# Editing an antibody Fv against a Paenibacillaceae anti-sigma factor antagonist

An isoleucine on one of the target's helices is the landmark of this site, where the first and third heavy-chain loops of the starting antibody meet. The target is an anti-sigma factor antagonist from Paenibacillaceae, and the binder is an Fv.

Target sequence: MFTYRLELIGQQITVYCEGDIDIDAGDTFEEQLEPELSEASNIILNLGAVQFVDSSGIGLLIKLVQDLQEQERQVWIEQTQPEVMEVFQLLQLDEILGKDTFR

Starting Fv: VH: EVQLVQSGAEVKKPGSSVKVSCKASGGSDRLSFVSWVRQAPGQGLEWMGVILPITGKANYAQKFQGRVTITADESTSTAYMELSSLRSEDTAVYYCARENLIYPDEFSWGQGTLVTVSS VL: NFMLTQPHSVSESPGKTVTISCTRSSGSIRSYPIQWYQQRPGSAPTTVIYENTKRPSGVPDRFSGSIDSSSNSASLTISGLKTEDEADYYCQSTENFLFQYVFGGGTKLTVL

Predicted complex (target, then binder):
Amino acid sequence: MFTYRLELIGQQITVYCEGDIDIDAGDTFEEQLEPELSEASNIILNLGAVQFVDSSGIGLLIKLVQDLQEQERQVWIEQTQPEVMEVFQLLQLDEILGKDTFR
Amino acid sequence: EVQLVQSGAEVKKPGSSVKVSCKASGGSDRLSFVSWVRQAPGQGLEWMGVILPITGKANYAQKFQGRVTITADESTSTAYMELSSLRSEDTAVYYCARENLIYPDEFSWGQGTLVTVSS
Amino acid sequence: NFMLTQPHSVSESPGKTVTISCTRSSGSIRSYPIQWYQQRPGSAPTTVIYENTKRPSGVPDRFSGSIDSSSNSASLTISGLKTEDEADYYCQSTENFLFQYVFGGGTKLTVL
């Protein structure tokens, strides 16, 4: 099950993601998380407590990041666990989202 | 729905190569990816490989590694599959299938391309 | 490295309901989404279920998909069978994250 909490500091929101980002996370992403990010200029997606992503979860992440980038917001992904990072590297997600996105 | 149009049927001799094209009409294909699947007569579907056109990265089924090359031309929205060292057991209908990484309901199949390998 | 096992054939009468199983040999059926394809004779496959339970636009609601963790399987259920439903049906999952598809062996549905 995917959950998150937000930390707001000035113009920055950090999203502390937890659990699995998979097909079941779609409603949480679209109906809860995305509306809560509408006013932030800088978004950090902290994946430190995310243990698993599947193909649906990757699509959710890409859509979120790209929608925010199209709105000219700064987005970073941090603390990706090694097993999840292997998936991101297999897909060359840094080329899809921009190499500076991962820090 | 994206429409996929494949190149026409081919008759090939053993030991030769075939290159099948798959052109997508309309829509954005920024995050699309194209799989190639074949079906021998009377048999099931067999996945051959996939390409993500925006990165140019391809991944192949182990059975076809070394014989298959999948490429894409994003400017023409066309994917290609080339199978070399053809044998009679490569006689099959070859399909492309296209899906989108962020719009999972955007899934379509090409019409199929019959490749016949005979001596 | 897993297999998806389907029955070779199923049959049922018009108006009745049929269920086609798709059992995963190793790893969880929940690990990756299941798709279902319909292939009528001489035609390309078409998608009837994606992401375990969802129907593409134009697919009748008498087609439904489900997964069952206890049997480690997916199912395609077709209610109100029509003669036009006579086709081969394939389940599909992914062996690794996105792109190494695994197809079931296919099930021939006969509507008698």

Residues are numbered sequentially along each chain, not by an antibody scheme. All structures and outcomes here are computed, so treat them as plausible predictions that no experiment has checked.

## Heavy-chain I102H

Predicted affinity is lower with I102H in CDR-H3. The isoleucine lies against target Gly59, Ile62 and Lys63, whereas the mutant cannot be placed reliably. A polar ring may be a poor match for this stretch of helix.

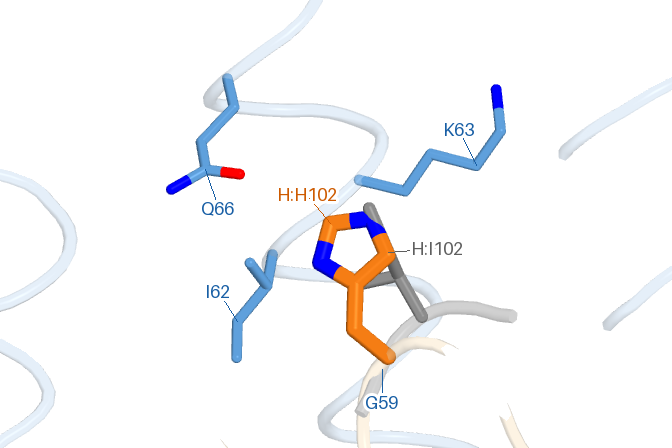
Heavy-chain I102H near target Gly59, Ile62 and Lys63, with the old side chain gray, the new one orange and target residues blue. These views use one predicted model apiece and draw its polar contacts as dashes; the description keeps to bonds found in a majority of the models.

## Heavy-chain L101T

L101T, next door, also lowers predicted affinity. Leucine touches target Ile62, and the threonine mutant has no trustworthy pose. Its shorter, more polar side chain probably gives up hydrophobic contact.

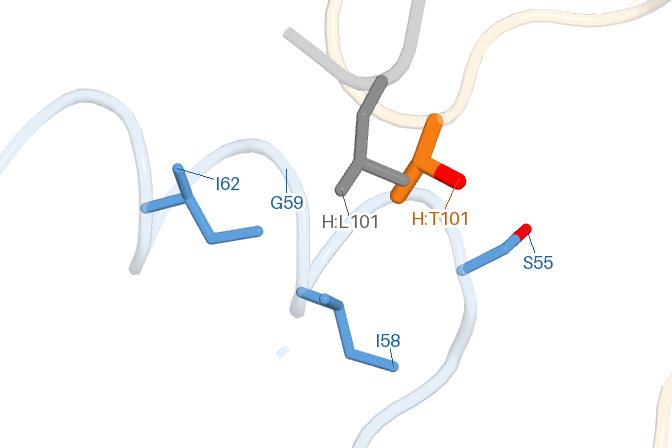
Heavy-chain L101T with target Ser55, Ile58, Gly59 and Ile62.

## Light-chain E51R, F97M and L98I

Together, E51R, F97M and L98I give lower predicted affinity, so the starting design remains the current lead. Originally, Glu51 in CDR-L2 meets target Ile23, while in CDR-L3 Phe97 meets target Asp54 and Val87, and Leu98 meets target Leu91. The mutant's placement is uncertain, and no single edit can be blamed.

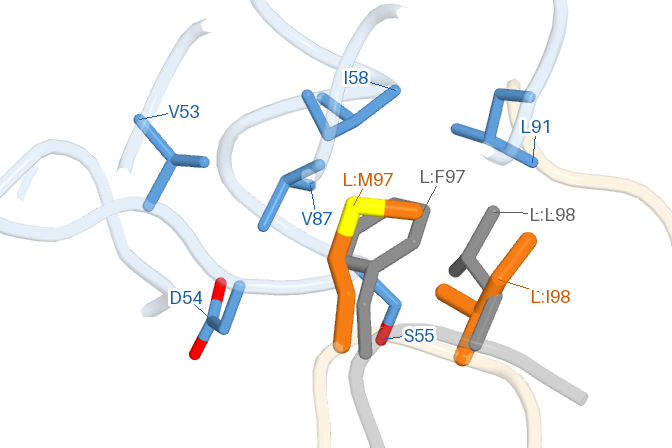
Light-chain F97M and L98I near target Asp54, Val87 and Leu91.

## Heavy-chain L31F

L31F in CDR-H1 raises predicted affinity and becomes the current lead. Phenylalanine keeps leucine's contacts with target Ile62 and Ile96 and adds target Gln66. The larger ring seems to cover more of this helical surface while staying hydrophobic.

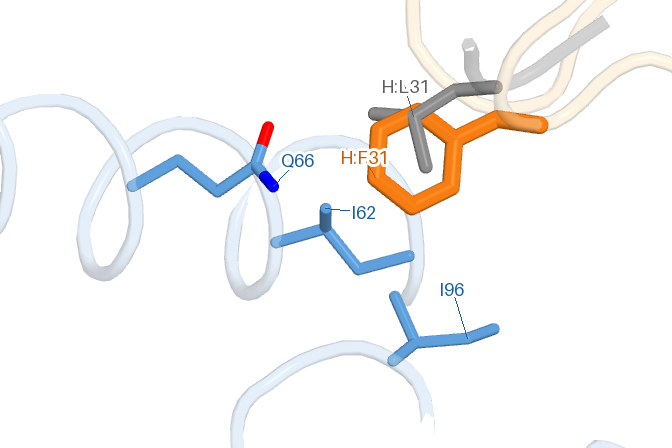
Heavy-chain L31F with target Ile62, Gln66 and Ile96.

## Heavy-chain L101Y

With L101Y, predicted affinity is far lower. In the current lead, leucine only grazes target Ser55, Gly59 and Ile62, yet the bigger tyrosine yields no dependable pose. Since threonine also loses, the position may need both moderate size and a nonpolar surface.

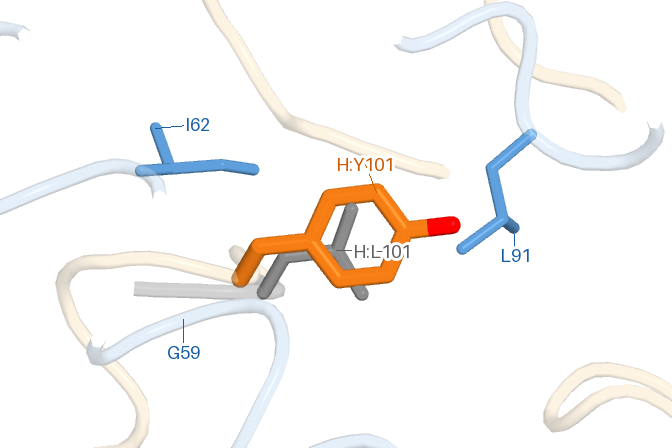
Heavy-chain L101Y with target Gly59, Ile62 and Leu91.

## Light-chain S31R

The S31R mutant in CDR-L1 has higher predicted affinity and takes over as the current lead. Serine merely brushes target Phe52 and Asp54, while arginine rests against Phe52, plausibly because a long cationic side chain suits an aromatic ring. Elsewhere, heavy-chain Ile102 picks up target Lys63, and light-chain Leu98 replaces light-chain Phe99 against target Ser55.

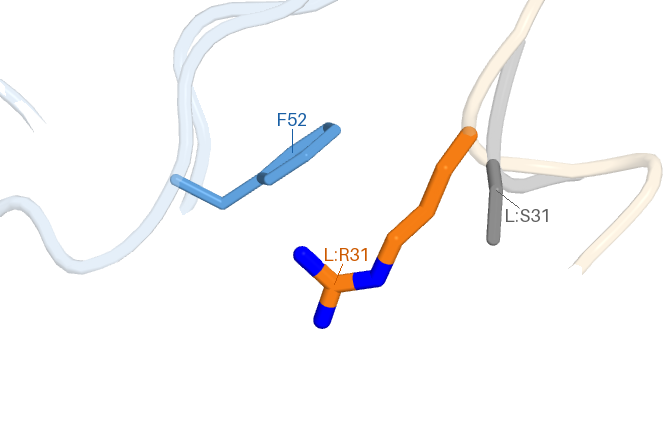
Light-chain S31R beside target Phe52.

## Heavy-chain K57A

K57A in CDR-H2 leaves predicted affinity about the same and is not kept. Lysine hardly reaches target Gln92 in the current lead. Alanine sits against it, and heavy-chain Thr55 gains contact with target Ile96. The lysine's charge appears to contribute little.

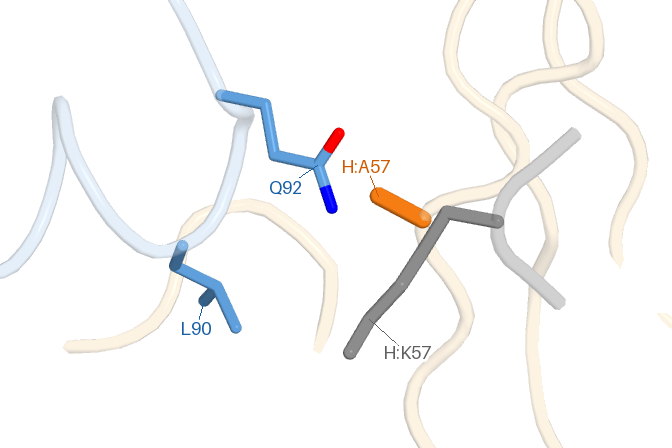
Heavy-chain K57A with target Leu90 and Gln92.

## Light-chain F99G

Predicted affinity drops with F99G in CDR-L3. Phenylalanine contacts target Leu91, but glycine makes no lasting contact, and light-chain Leu98 loses target Ser55. Removing the side chain likely costs packing and may loosen the loop.

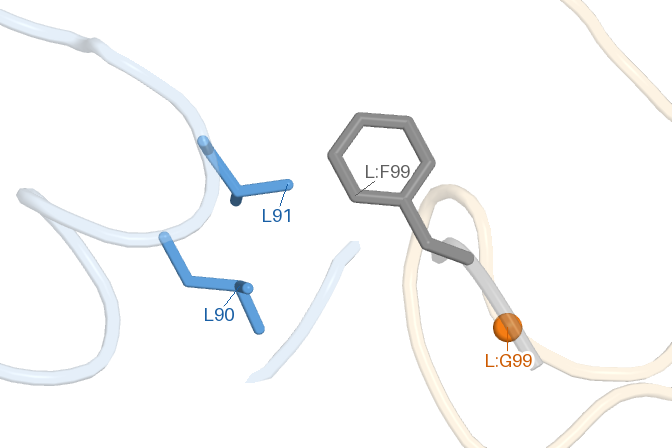
Light-chain F99G with target Leu90 and Leu91.

## Light-chain R31M

R31M lowers predicted affinity, so arginine stays. Methionine still lies against target Phe52, although light-chain Leu98 loses target Ser55. Reaching the ring is apparently not enough, which suggests that arginine's charged tip matters.

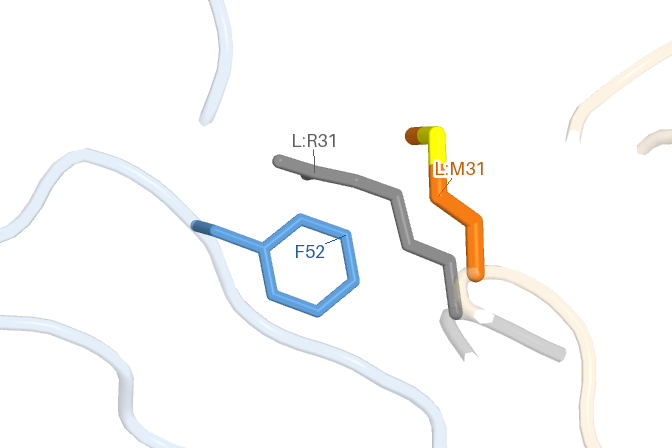
Light-chain R31M beside target Phe52.

## Heavy-chain R30S, T55Y and K57L

Combining R30S, T55Y and K57L sends predicted affinity far lower. In the current lead, Arg30 in CDR-H1 hydrogen-bonds to the backbone of target Ile96. Thr55 in CDR-H2 touches and hydrogen-bonds to target Gln92, which Lys57 skims. The mutant has no reliable pose. Losing those hydrogen bonds is a reasonable explanation, but the edits cannot be separated here.

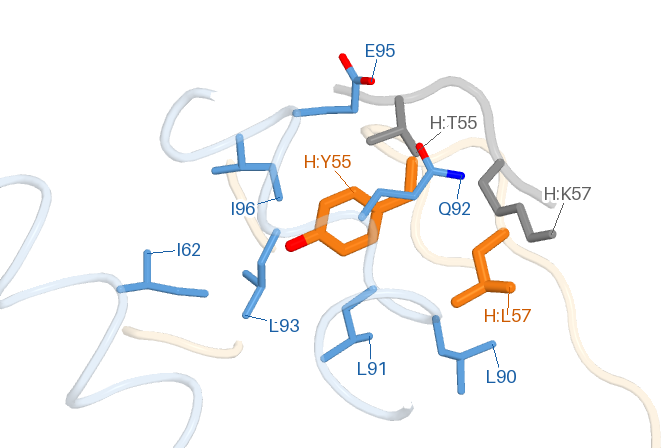
Heavy-chain T55Y and K57L near target Leu90, Gln92 and Ile96.

## Light-chain F97P

F97P gives higher predicted affinity and is carried forward. Phenylalanine contacts target Val87 and Leu90, whereas proline contacts target Ser55 and Leu91. Light-chain Tyr32 also gains target Asp54. Proline restricts the backbone, so it may hold CDR-L3 in a shape that suits this surface.

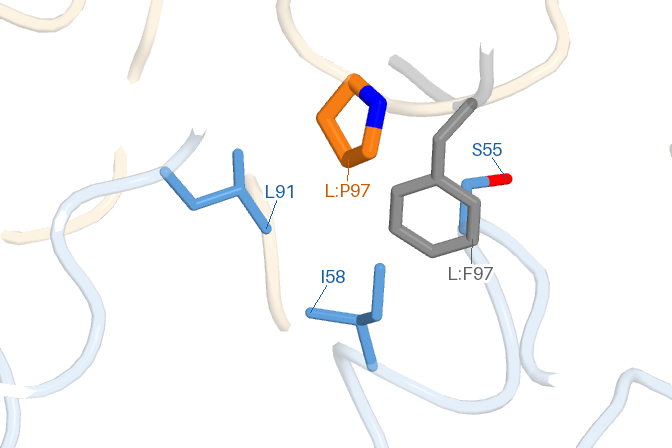
Light-chain F97P with target Ser55, Ile58 and Leu91, the old binder overlaid on the new pose.

## Heavy-chain R30N

Predicted affinity is far lower for R30N. Arginine hydrogen-bonds to target Gln66 and the backbone of target Ile96, while asparagine holds no stable contact, probably because it is too short. Light-chain Pro97 gains target Leu90, but the losses spread across both chains: heavy-chain Leu101 leaves target Ile62, and light-chain Tyr32 and Leu98 leave target Asp54 and Leu91, respectively. Arg30 may therefore help position the whole Fv.

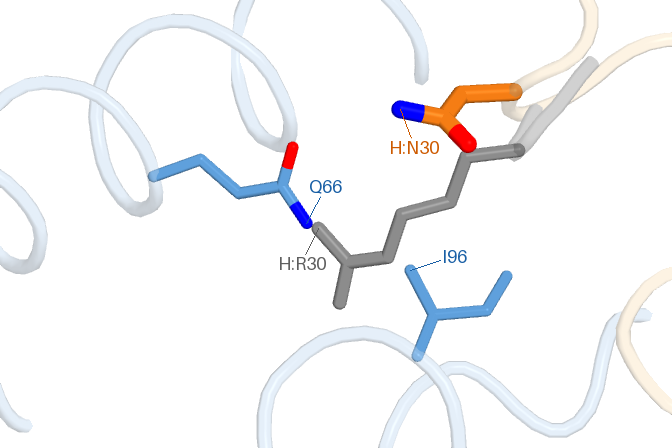
Heavy-chain R30N with target Gln66 and Ile96.

## Light-chain P97L

P97L brings predicted affinity below that of the current lead. Leucine keeps target Ser55 but trades target Leu91 for Asp54 and Val87, and light-chain Tyr32 loses its own contact with Asp54. Proline now beats both phenylalanine and leucine, consistent with loop shape mattering more than bulk.

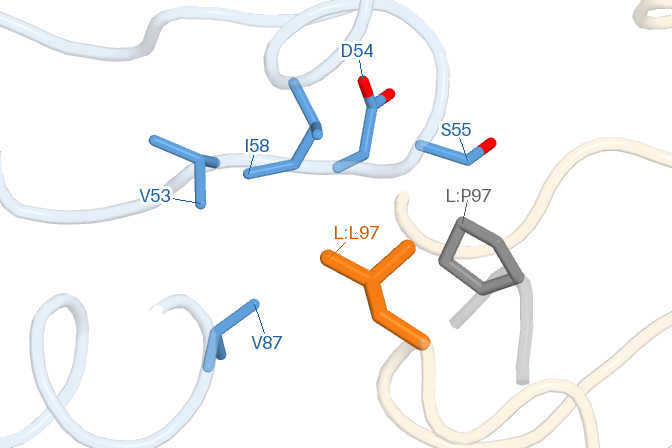
Light-chain P97L near target Asp54, Ser55 and Val87, the old binder overlaid on the new pose.

## Light-chain L98V

Predicted affinity is essentially unchanged by L98V, and leucine stays. Valine retains target Leu91 and adds target Leu90. Light-chain Pro97 gains a backbone-to-backbone hydrogen bond with target Ser55, while light-chain Tyr32 loses target Asp54. These shifts may roughly cancel.

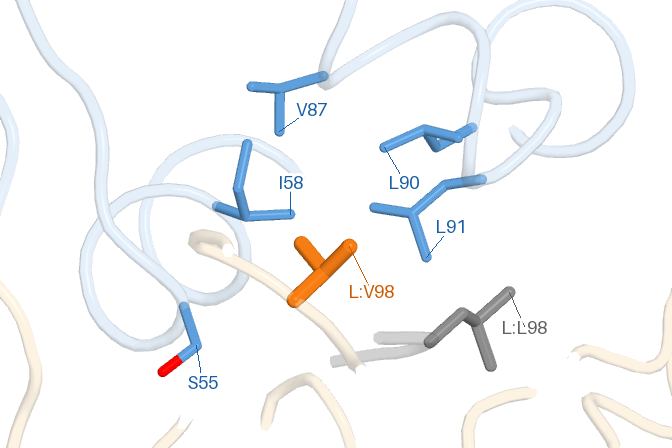
Light-chain L98V near target Ser55, Leu90 and Leu91, the old binder overlaid on the new pose.

## Heavy-chain I102V with light-chain T94N and F99T

Heavy-chain I102V plus light-chain T94N and F99T raises predicted affinity, and all three enter the current lead. Valine keeps target Ile62 and Lys63 but gives up Gly59. Light-chain position 94 has no persistent contact before or after, and Thr99 touches target Leu90 as Phe99 does in the previous lead. Light-chain Asn96 gains target Val87, while light-chain Tyr32 loses target Asp54. These contacts do not clearly explain the gain, and no one edit can take the credit.

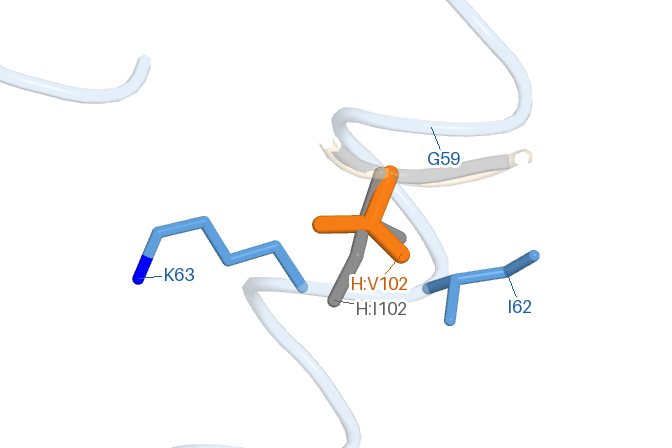
Heavy-chain I102V with target Gly59, Ile62 and Lys63.

## Heavy-chain F31L with light-chain R31S and P97F

Heavy-chain F31L with light-chain R31S and P97F restores three starting residues, and predicted affinity is far lower. Heavy-chain Leu31 keeps target Ile62 and Ile96 but misses Gln66. Light-chain Ser31 loses arginine's contact with target Phe52 and the salt bridge it now makes with target Asp20. Light-chain Tyr32 also leaves Phe52.

Light-chain Phe97 keeps proline's contacts and adds target Asp54, Ile58 and Val87, so a wider footprint at one position does not rescue the mutant. The result agrees with the earlier single edits, and the reversions are dropped.

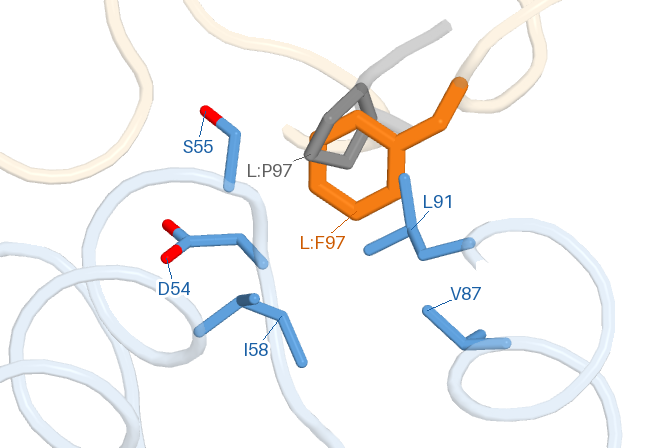
Light-chain P97F with target Asp54, Ser55, Ile58, Val87 and Leu91.

## The resulting design and the target's preferences

The best design carries heavy-chain L31F and I102V with light-chain S31R, T94N, F97P and F99T. Its predicted affinity is far higher than that of the start, and its interface is modelled with moderate confidence.

Final Fv: VH: EVQLVQSGAEVKKPGSSVKVSCKASGGSDRFSFVSWVRQAPGQGLEWMGVILPITGKANYAQKFQGRVTITADESTSTAYMELSSLRSEDTAVYYCARENLVYPDEFSWGQGTLVTVSS VL: NFMLTQPHSVSESPGKTVTISCTRSSGSIRRYPIQWYQQRPGSAPTTVIYENTKRPSGVPDRFSGSIDSSSNSASLTISGLKTEDEADYYCQSNENPLTQYVFGGGTKLTVL

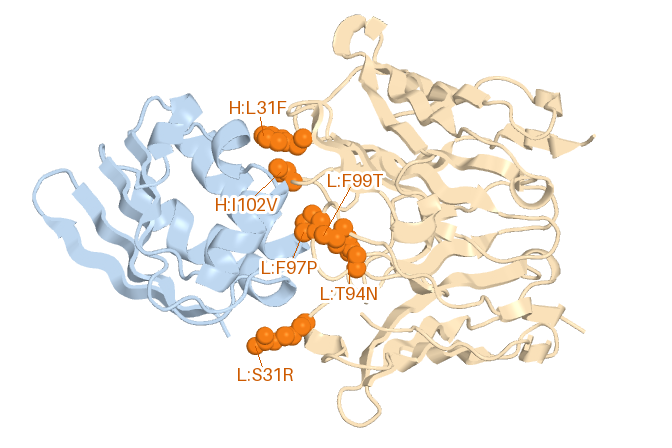
The final complex, with the target pale blue, the binder pale orange and side chains that differ from the start as orange spheres.

On the heavy chain, the predictions favor hydrophobic cover around target Ile62: phenylalanine at 31, leucine at 101, and valine or isoleucine at 102. They strongly favor arginine over asparagine at 30, although its hydrogen bonds are not among the final model's contacts. Thr55 hydrogen-bonds to target Gln92 but is never edited alone, and position 57 tolerates alanine.

On the light chain, they favor arginine at 31, facing target Phe52 and Asp20, and proline at 97, against target Ser55 and Leu91. Leucine or valine at 98 serves target Leu91, and threonine at 99 fits beside target Leu90, at least in combination with other edits.

The predictions argue against histidine at heavy-chain 102, threonine or tyrosine at heavy-chain 101, glycine at light-chain 99, large hydrophobic residues at light-chain 97, and neutral replacements for either arginine.